User: The target is a DUF1569 domain-containing protein from Flavobacteriia bacterium, possibly a single domain of it.

Target sequence: MTFIPWDLSQILQILEPLHEKCQPHWGSFSAQRMVEHLCGGLKMSMGKITFPMEVSEDKSMKMKAFLRNDQPFAHNIPVGFVRPQVPVAHEELALAIDEFIHEFLAFNEYYEANPTRQHTHPFFGSLNHEEWILLHRKHITHHFEQFGLLNV

Starting minibinder: ERLRETFNKDGKSLEEQLLYVAEYLIWLEMMLEQLKKMSDDPNDEDIIEMREMVKEEKKKVKEFYEELKKEQ

This is the structural model for those sequences.
């Protein structure tokens, strides 16, 4: 499978049909929670949010091989599971999209200024700029598919 | 426990703590499903361990959510 290119204008074109009332094809995200979750991933890649490392280095090496292949993230299909509602940080979807644009641009500037910097993902281990882009492309593609944005 | 200790020591609001623990749980659940897809062995140590981590983080999310409701 080919993942969405690391290009803000293409990402925003694909995202354009997303509205507050769009429903996910799996899981329990609102449209706004999905966008805020993508912002969280970008913040993690710049070290703004930190989670502890949860897997051994041996296992993280196997997970890094996944980042380089053409396989998407697995889907989780709801089977009547009810999850507590997590509040959103912004008052509306448009503000969450504005934050996503900001964090996307900040990520590019961050690694232009710090080309050898690495940050730890709790399951993929320490990732460099290229590896974070591979992860973000898979991650964005996965959640856009979750909201039916890729079927056209 | 590790995430709770980190966030609680920082003096974060219940809402902020819920958001961080929920984000961690989302990644745990995605990685668990990814490991299941990559493995033929239901007794894989990583799968077993990650199931327990998901169970614990779901409990924390529920606890933070119930505490937040009391403030309303």
């Amino acid at each position: 499978m080919t993942f969405i290119p690391w290009d803000l204008s293409q990402i925003l074109q694909i995202l354009e049909p997303l509205h507050e009332k769009c429903q996910p094809h799996w899981g329990s995200f609102s449209a706004q929670r999905m966008v805020e979750h993508l912002c969280g991933g970008l913040k993690m890649s710049m070290g703004k949010i930190t989670f502890p490392m949860e897997v051994s280095e041996d296992k993280s090496m196997k997970m890094k091989a996944f980042l380089r292949n053409d396989q998407p993230f697995a889907h989780n299909i709801p089977v009547g599971f009810v999850r507590p509602q997590v509040p959103v940080a912004h008052e509306e979807l448009a503000l969450a999209i504005d934050e996503f644009i900001h964090e996307f641009l900040a990520f590019n500037e961050y690694y232009e200024a710090n080309p050898t910097r690495q940050h730890t993902h709790p399951f993929f281990g320490s990732l460099n700029h290229e590896e974070w882009i591979l992860l973000h492309r898979k991650h964005i593609t996965h959640h856009f598919e979750q909201f039916g944005l890729l079927n056209v | 426990e590790r995430l709770r200790e980190t966030f609680n020591k920082d003096g974060k609001s219940l809402e902020e703590q819920l958001l961080y623990v929920a984000e961690y749980l989302i990644w745990l659940e995605m990685m668990l499903e990814q490991l299941k897809k990559m493995s033929d062995d239901p007794n894989d140590e990583d799968i077993i361990e990650m199931r327990e981590m998901v169970k614990e983080e779901k409990k924390k999310v529920k606890e933070f959510y119930e505490e937040l409701k009391k403030e309303q």

Reply: The structures and binding effects discussed here may be plausible, but all are computed, not measured.

User: In the first round, what does p.Trp27His do in the binder's second helix?

Reply: It is predicted to impair binding. Trp27 nestles among target His37, Met44, His121, Phe123, Leu135 and His139, whereas histidine keeps only Met44. The smaller, more polar ring probably leaves this pocket underfilled.

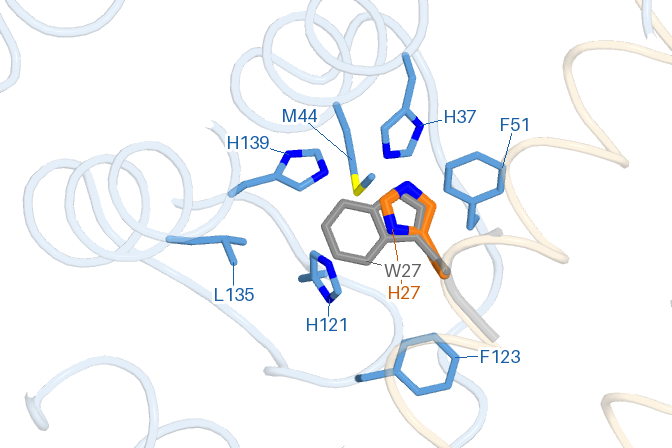
The p.Trp27His site, with the old side chain gray, the new one orange, and target residues including His37, Met44 and Phe123 blue. Dashes in these pictures mark polar contacts in a single prediction; the description keeps to bonds found in a majority of the models.

User: What about p.Glu23Ser, one turn earlier?

Reply: Predicted binding is essentially unchanged, so the starting design remains the baseline. Glu23 hydrogen-bonds to target His37 and lies against Phe51, while serine only grazes both. That hydrogen bond seems dispensable here.

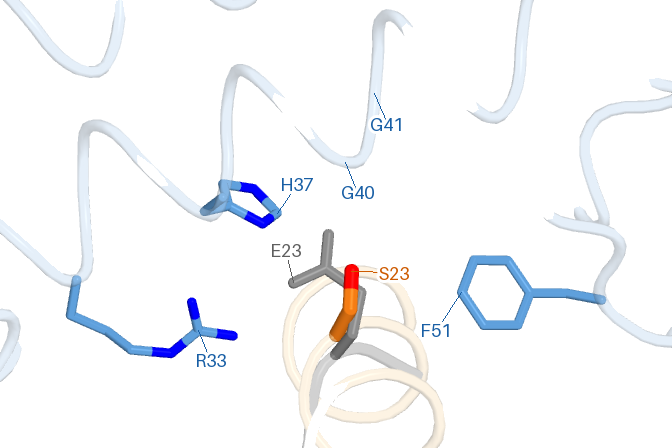
The p.Glu23Ser site beside target His37 and Phe51.

User: And p.Glu23Leu, with p.Arg2Ile in the first helix?

Reply: The pair ranks lower. Leu23 touches target His37, Gly40 and Phe51 but cannot hydrogen-bond, and binder position 2 stays off the interface. Since serine is tolerated, hydrophobic bulk may be the trouble, though either mutation could be responsible.

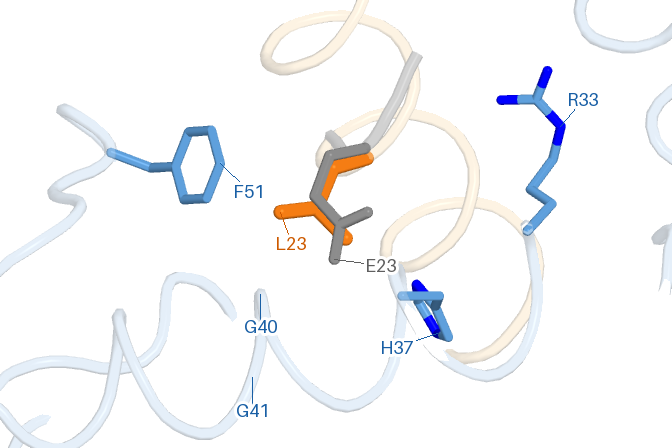
The p.Glu23Leu site with target His37, Gly40 and Phe51.

User: How does p.Glu23Tyr fare with p.Phe7Tyr, also in the first helix?

Reply: This scores below the baseline. Tyr23 loses the hydrogen bond to target His37 but reaches Gly40 and Met44 and bonds to the Gly41 backbone. Neither residue at binder position 7 engages the target consistently. The added contacts do not explain the decline.

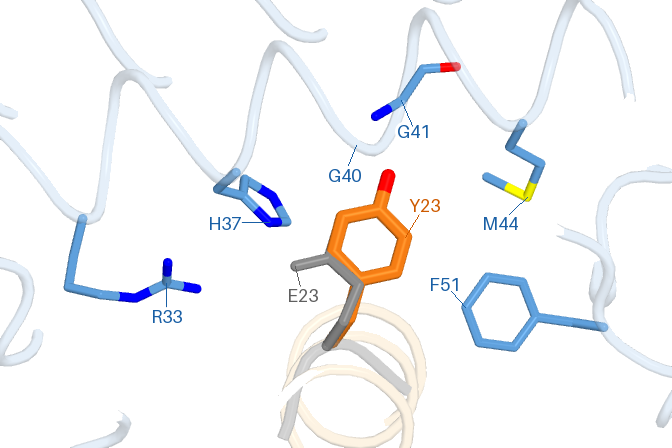
The p.Glu23Tyr site among target His37, Gly40, Gly41, Met44 and Phe51.

User: What happens with p.Lys37Ile, late in the second helix?

Reply: Predicted binding is reduced. Lys37 hydrogen-bonds to the backbone of target Pro72 and rests against Ala74; isoleucine merely brushes Ala74. This loop probably suits a long side chain with a hydrogen-bond donor at its tip.

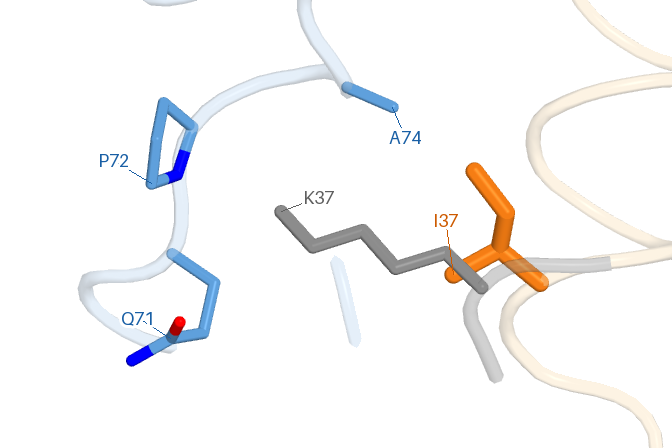
The p.Lys37Ile site near target Pro72 and Ala74.

User: And p.Glu29Arg, midway along that helix?

Reply: The charge reversal is predicted to impair binding. Glu29 has no lasting contact with the target, while arginine hydrogen-bonds to the backbone of target Val82. That gain does not account for the result, though positive charge near target Arg83 might be unfavorable.

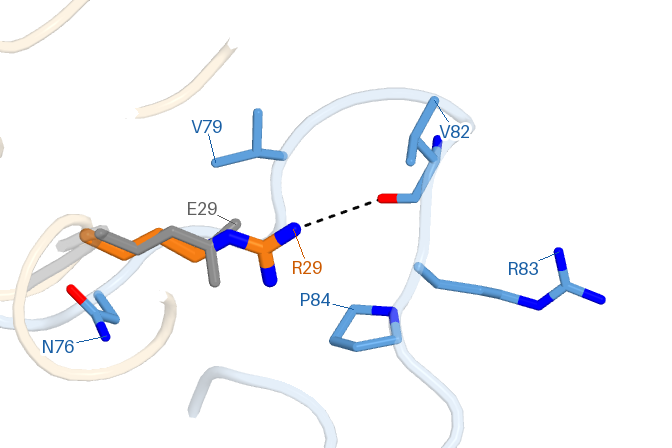
The p.Glu29Arg site with target Asn76, Val82 and Arg83.

User: What comes of p.Leu18Trp and p.Gln34Met, both in the second helix?

Reply: The design ranks about level with the baseline. Leu18 hardly reaches target Pro87, whereas tryptophan spreads from Pro84 to Pro87. Met34 keeps target Phe66 and adds Met63, but loses glutamine's hydrogen bond to the Ala74 backbone. Gains and losses may cancel.

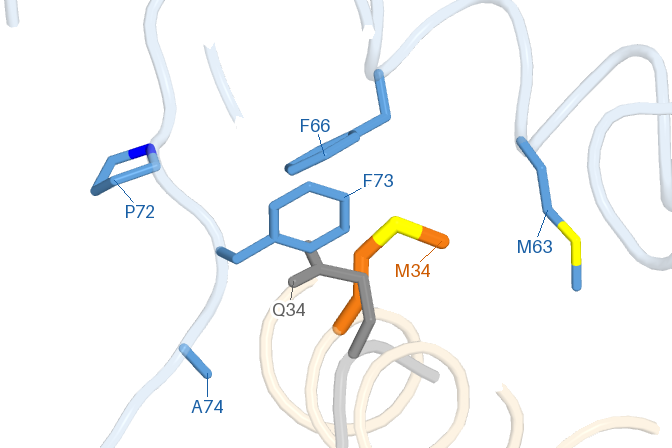
The p.Gln34Met site with target Met63, Phe66 and Ala74.

User: What about p.Glu29Asp with p.Glu33Ala, one turn apart?

Reply: Together they are predicted to improve binding, and this becomes the baseline. Ala33 sits against target Asn76, which Glu33 only skims, and Asp29 comes just within reach of Asn76 and Phe81. Binder Phe7 also gains target Phe51 and Pro52. Shorter side chains may let the helix settle closer to the Asn76 loop, but neither mutation can be credited alone.

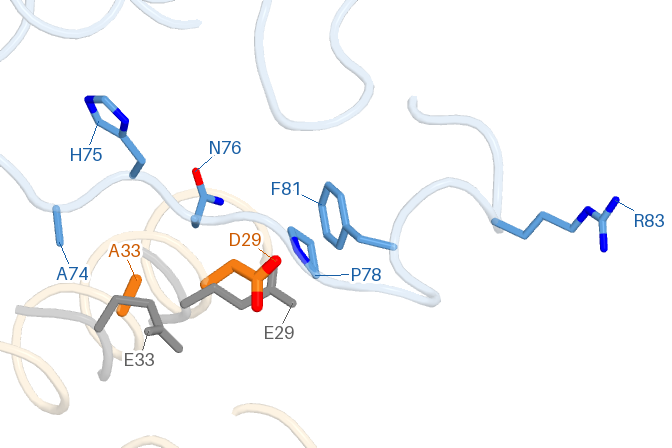
The p.Glu33Ala and p.Glu29Asp sites near target Ala74, Asn76 and Phe81.

User: What does p.Thr6Tyr do in the first helix?

Reply: It scores above the baseline and is carried forward. Threonine touches only target Pro52. Tyrosine lies along Thr50, Phe51 and Pro52, hydrogen-bonding to Thr50 and the Phe51 backbone. The broad ring probably gives this helix a firmer hold on the loop.

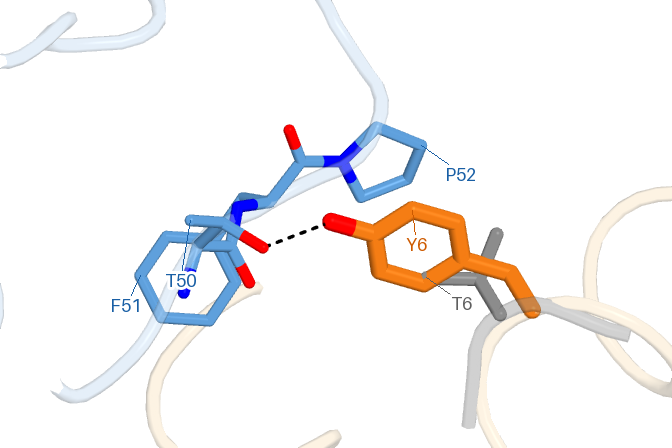
The p.Thr6Tyr site along target Thr50, Phe51 and Pro52.

User: And p.Leu19Tyr in the second helix, with p.Glu66Lys in the third?

Reply: Predicted binding is improved, so both join the baseline. Tyr19 keeps leucine's contacts with target Pro87, Val88 and Ala89, adds Arg33 and hydrogen-bonds to Glu36. Lys66 gives up a faint contact with target Pro84. Tyrosine's ring and hydroxyl suit this partly polar patch and seem the likelier cause, though the pairing leaves that open.

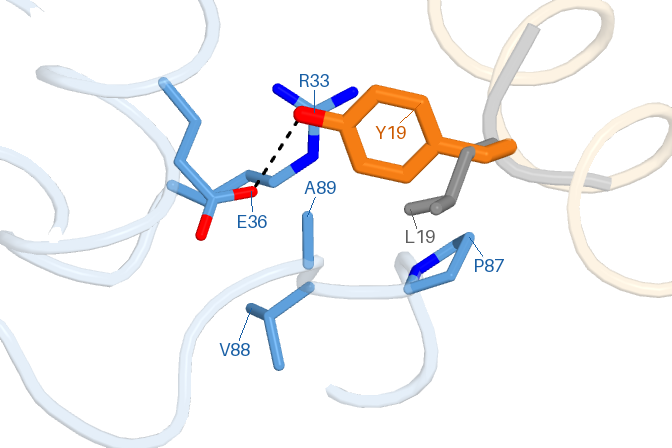
The p.Leu19Tyr site with target Arg33, Glu36, Pro87, Val88 and Ala89.

User: How about p.Asp10Gln in the first loop, with p.Met53Glu in the third helix?

Reply: Predicted binding is about the same. Unlike aspartate, Gln10 reaches the target, hydrogen-bonding to Thr50. Binder Glu53 trades methionine's packing with target Met53 and Lys59 for a salt bridge to Lys59. Such polar links may gain little over contact with water.

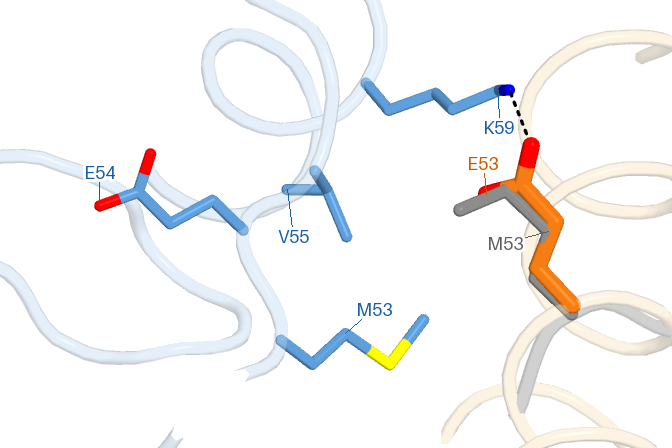
The p.Met53Glu site near target Met53 and Lys59.

User: What about p.Pro42Gly, in the loop after the second helix?

Reply: It ranks alongside the baseline. Neither residue holds a contact with the target, and any extra loop flexibility has no evident effect.

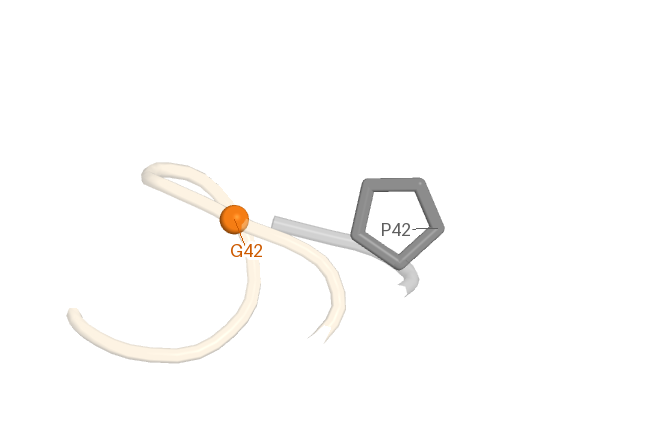
The p.Pro42Gly site, with the old binder laid onto the new pose and no target residue close enough to draw.

User: What happens when p.Tyr6Trp is combined with p.Asp29His?

Reply: Predicted binding is largely unchanged. Trp6 covers the same target residues as tyrosine and hydrogen-bonds to the Thr50 backbone. Asp29, which in this baseline hydrogen-bonds to target Asn76, gives way to a histidine against Ile77, Pro78 and Val79. Both sites seem to accept alternatives, unless opposing effects cancel.

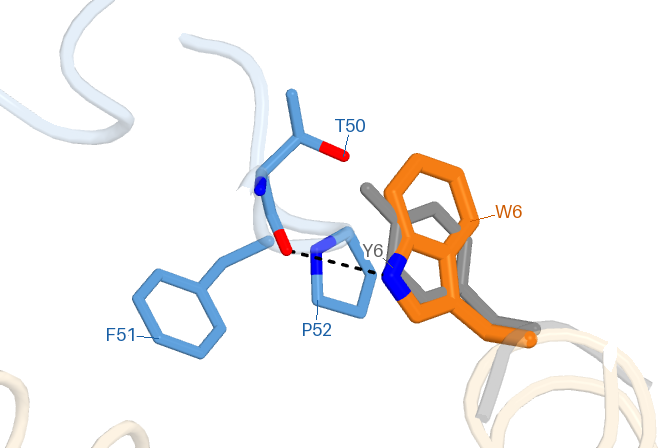
The p.Tyr6Trp site along target Thr50, Phe51 and Pro52.

User: And p.Asp10Gln with p.Val21Thr in the second helix?

Reply: The pair scores about level with the baseline. Gln10 adds hydrogen bonds to the side chain and backbone of target Thr50, while binder position 21 stays off the interface. Again, bonding from this loop brings no clear benefit.

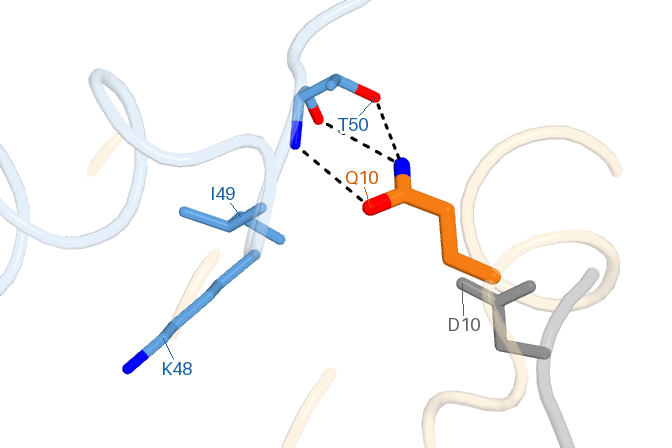
The p.Asp10Gln site near target Lys48, Ile49 and Thr50.

User: What does p.Tyr6Phe do?

Reply: Predicted binding is practically unchanged. Phenylalanine loses the hydrogen bonds but still covers target Thr50, Phe51 and Pro52. Alongside the tryptophan result, this suggests that the ring supplies most of the advantage over threonine.

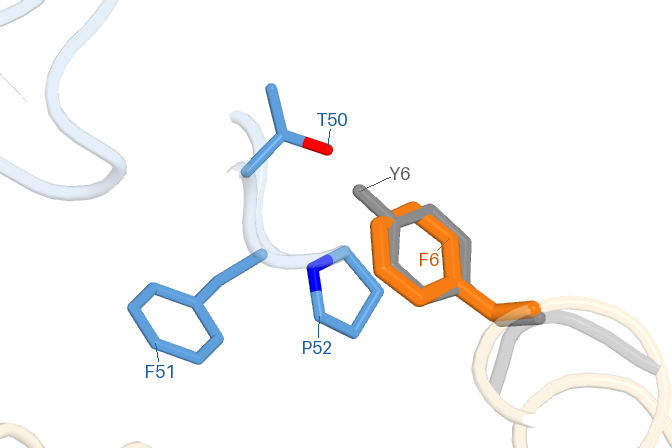
The p.Tyr6Phe site along target Thr50, Phe51 and Pro52.

User: How about p.Tyr19Thr, with p.Met50Trp in the third helix?

Reply: This combination is predicted to impair binding. Thr19 loses all of tyrosine's contacts, including the hydrogen bond to target Glu36. Trp50 keeps target Lys59 and Met63 and adds Lys62, but loses Val55 and Phe123. Threonine is probably too short, and tryptophan may fit less well than flexible methionine; either could be the cause.

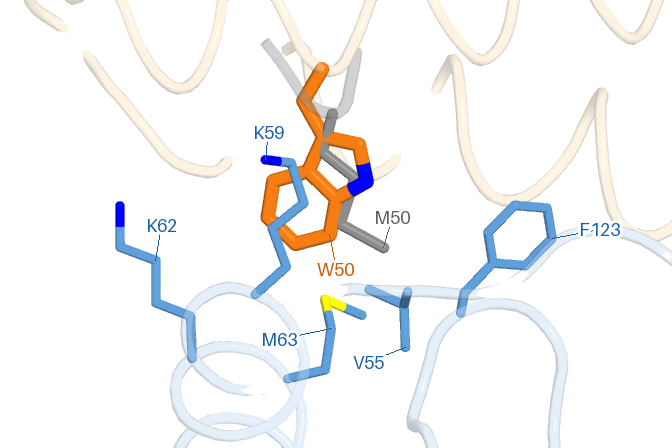
The p.Met50Trp site with target Val55, Lys59, Lys62, Met63 and Phe123.

User: And p.Tyr20Asp, in the second helix?

Reply: It ranks roughly even with the baseline. Tyrosine leans on target Ile49, while aspartate only skims Phe51, so the Ile49 contact appears to contribute little.

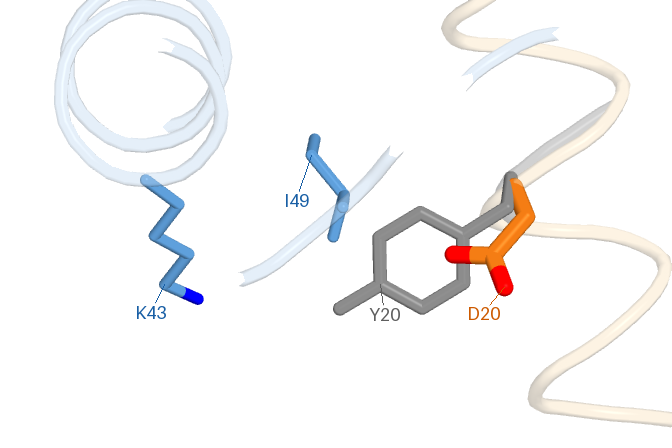
The p.Tyr20Asp site near target Lys43 and Ile49.

User: What about p.Met50Val and p.Glu57Phe, both in the third helix?

Reply: Predicted binding is sharply reduced. Of methionine's partners, target Val55, Lys59, Met63 and Phe123, valine retains only Phe123. Phe57 loses glutamate's contact with target Met53 and finds no replacement. A short, branched residue may leave a gap at binder position 50, though the two effects cannot be separated.

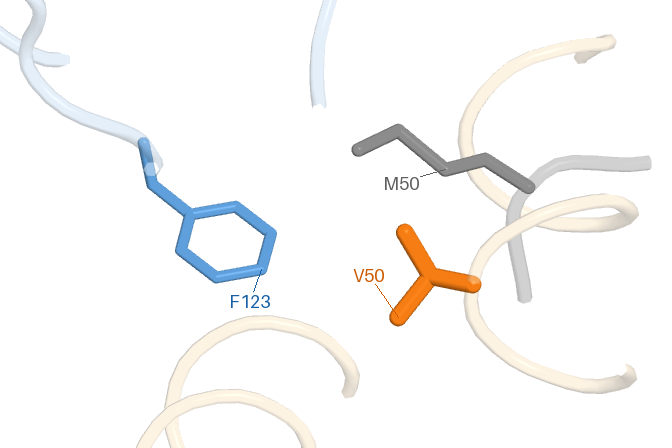
The p.Met50Val site beside target Phe123, with the old binder laid onto the new pose.

User: How do p.Glu23Ile and p.Asp29Ser fare together?

Reply: They score far below the baseline. Here Glu23 forms a salt bridge with target Arg33 and a hydrogen bond with His37; isoleucine keeps only the Phe51 contact. Ser29 loses the hydrogen bond to target Asn76. The result fits a dislike of hydrophobic bulk at binder position 23, but Ser29 may contribute too.

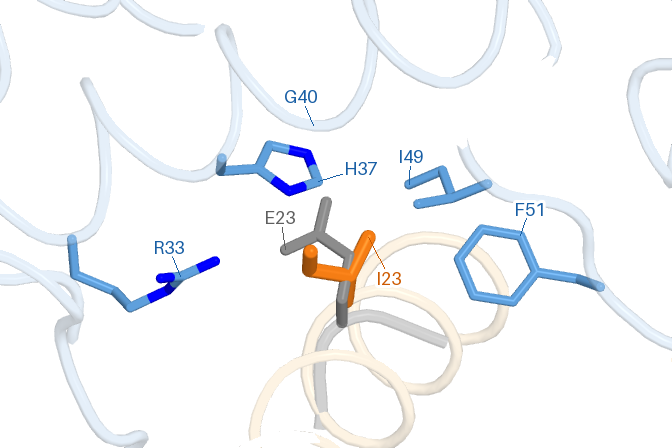
The p.Glu23Ile site with target Arg33, His37 and Phe51.

User: Which design is best overall?

Reply: The baseline from round ten, carrying p.Thr6Tyr, p.Leu19Tyr, p.Glu29Asp, p.Glu33Ala and p.Glu66Lys. It ranks far higher than the start, and its interface is predicted with confidence.

Final sequence: ERLREYFNKDGKSLEEQLYYVAEYLIWLDMMLAQLKKMSDDPNDEDIIEMREMVKEEKKKVKEFYKELKKEQ

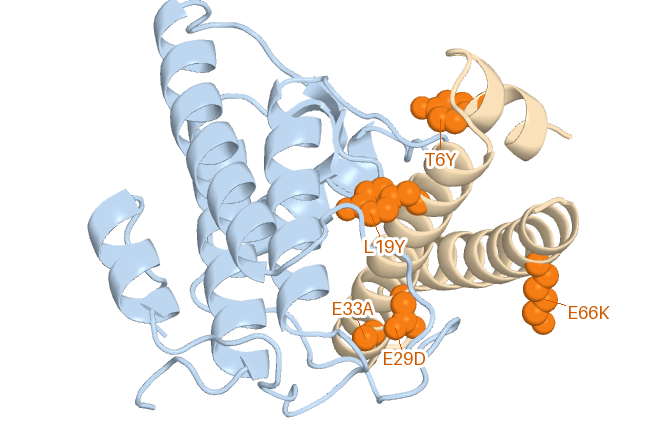
The whole final complex, with the target pale blue, the binder pale orange and side chains that differ from the start as orange spheres.

User: What does this target want from a binder?

Reply: The predictions favor a second helix anchored by Trp27, whose large ring fills the pocket of target His37, Met44, His121 and His139. They also favor an aromatic ring at binder position 6 against target Thr50 to Pro52, and lysine over isoleucine at 37, near target Ala74.

Paired mutations give less certain support to Tyr19 between target Glu36 and Pro87, to short Asp29 and Ala33 beside target Asn76, and to flexible Met50 against target Val55, Met63 and Phe123. Binder position 23, facing target His37, accepts glutamate or serine.

The predictions argue against histidine at binder position 27 and arginine at 29 and, more tentatively, against bulky hydrophobic residues at 23, threonine at 19, and valine or tryptophan at 50. Extra hydrogen bonds alone do not reliably improve predicted binding; side chains that fit the target's shape seem to matter more.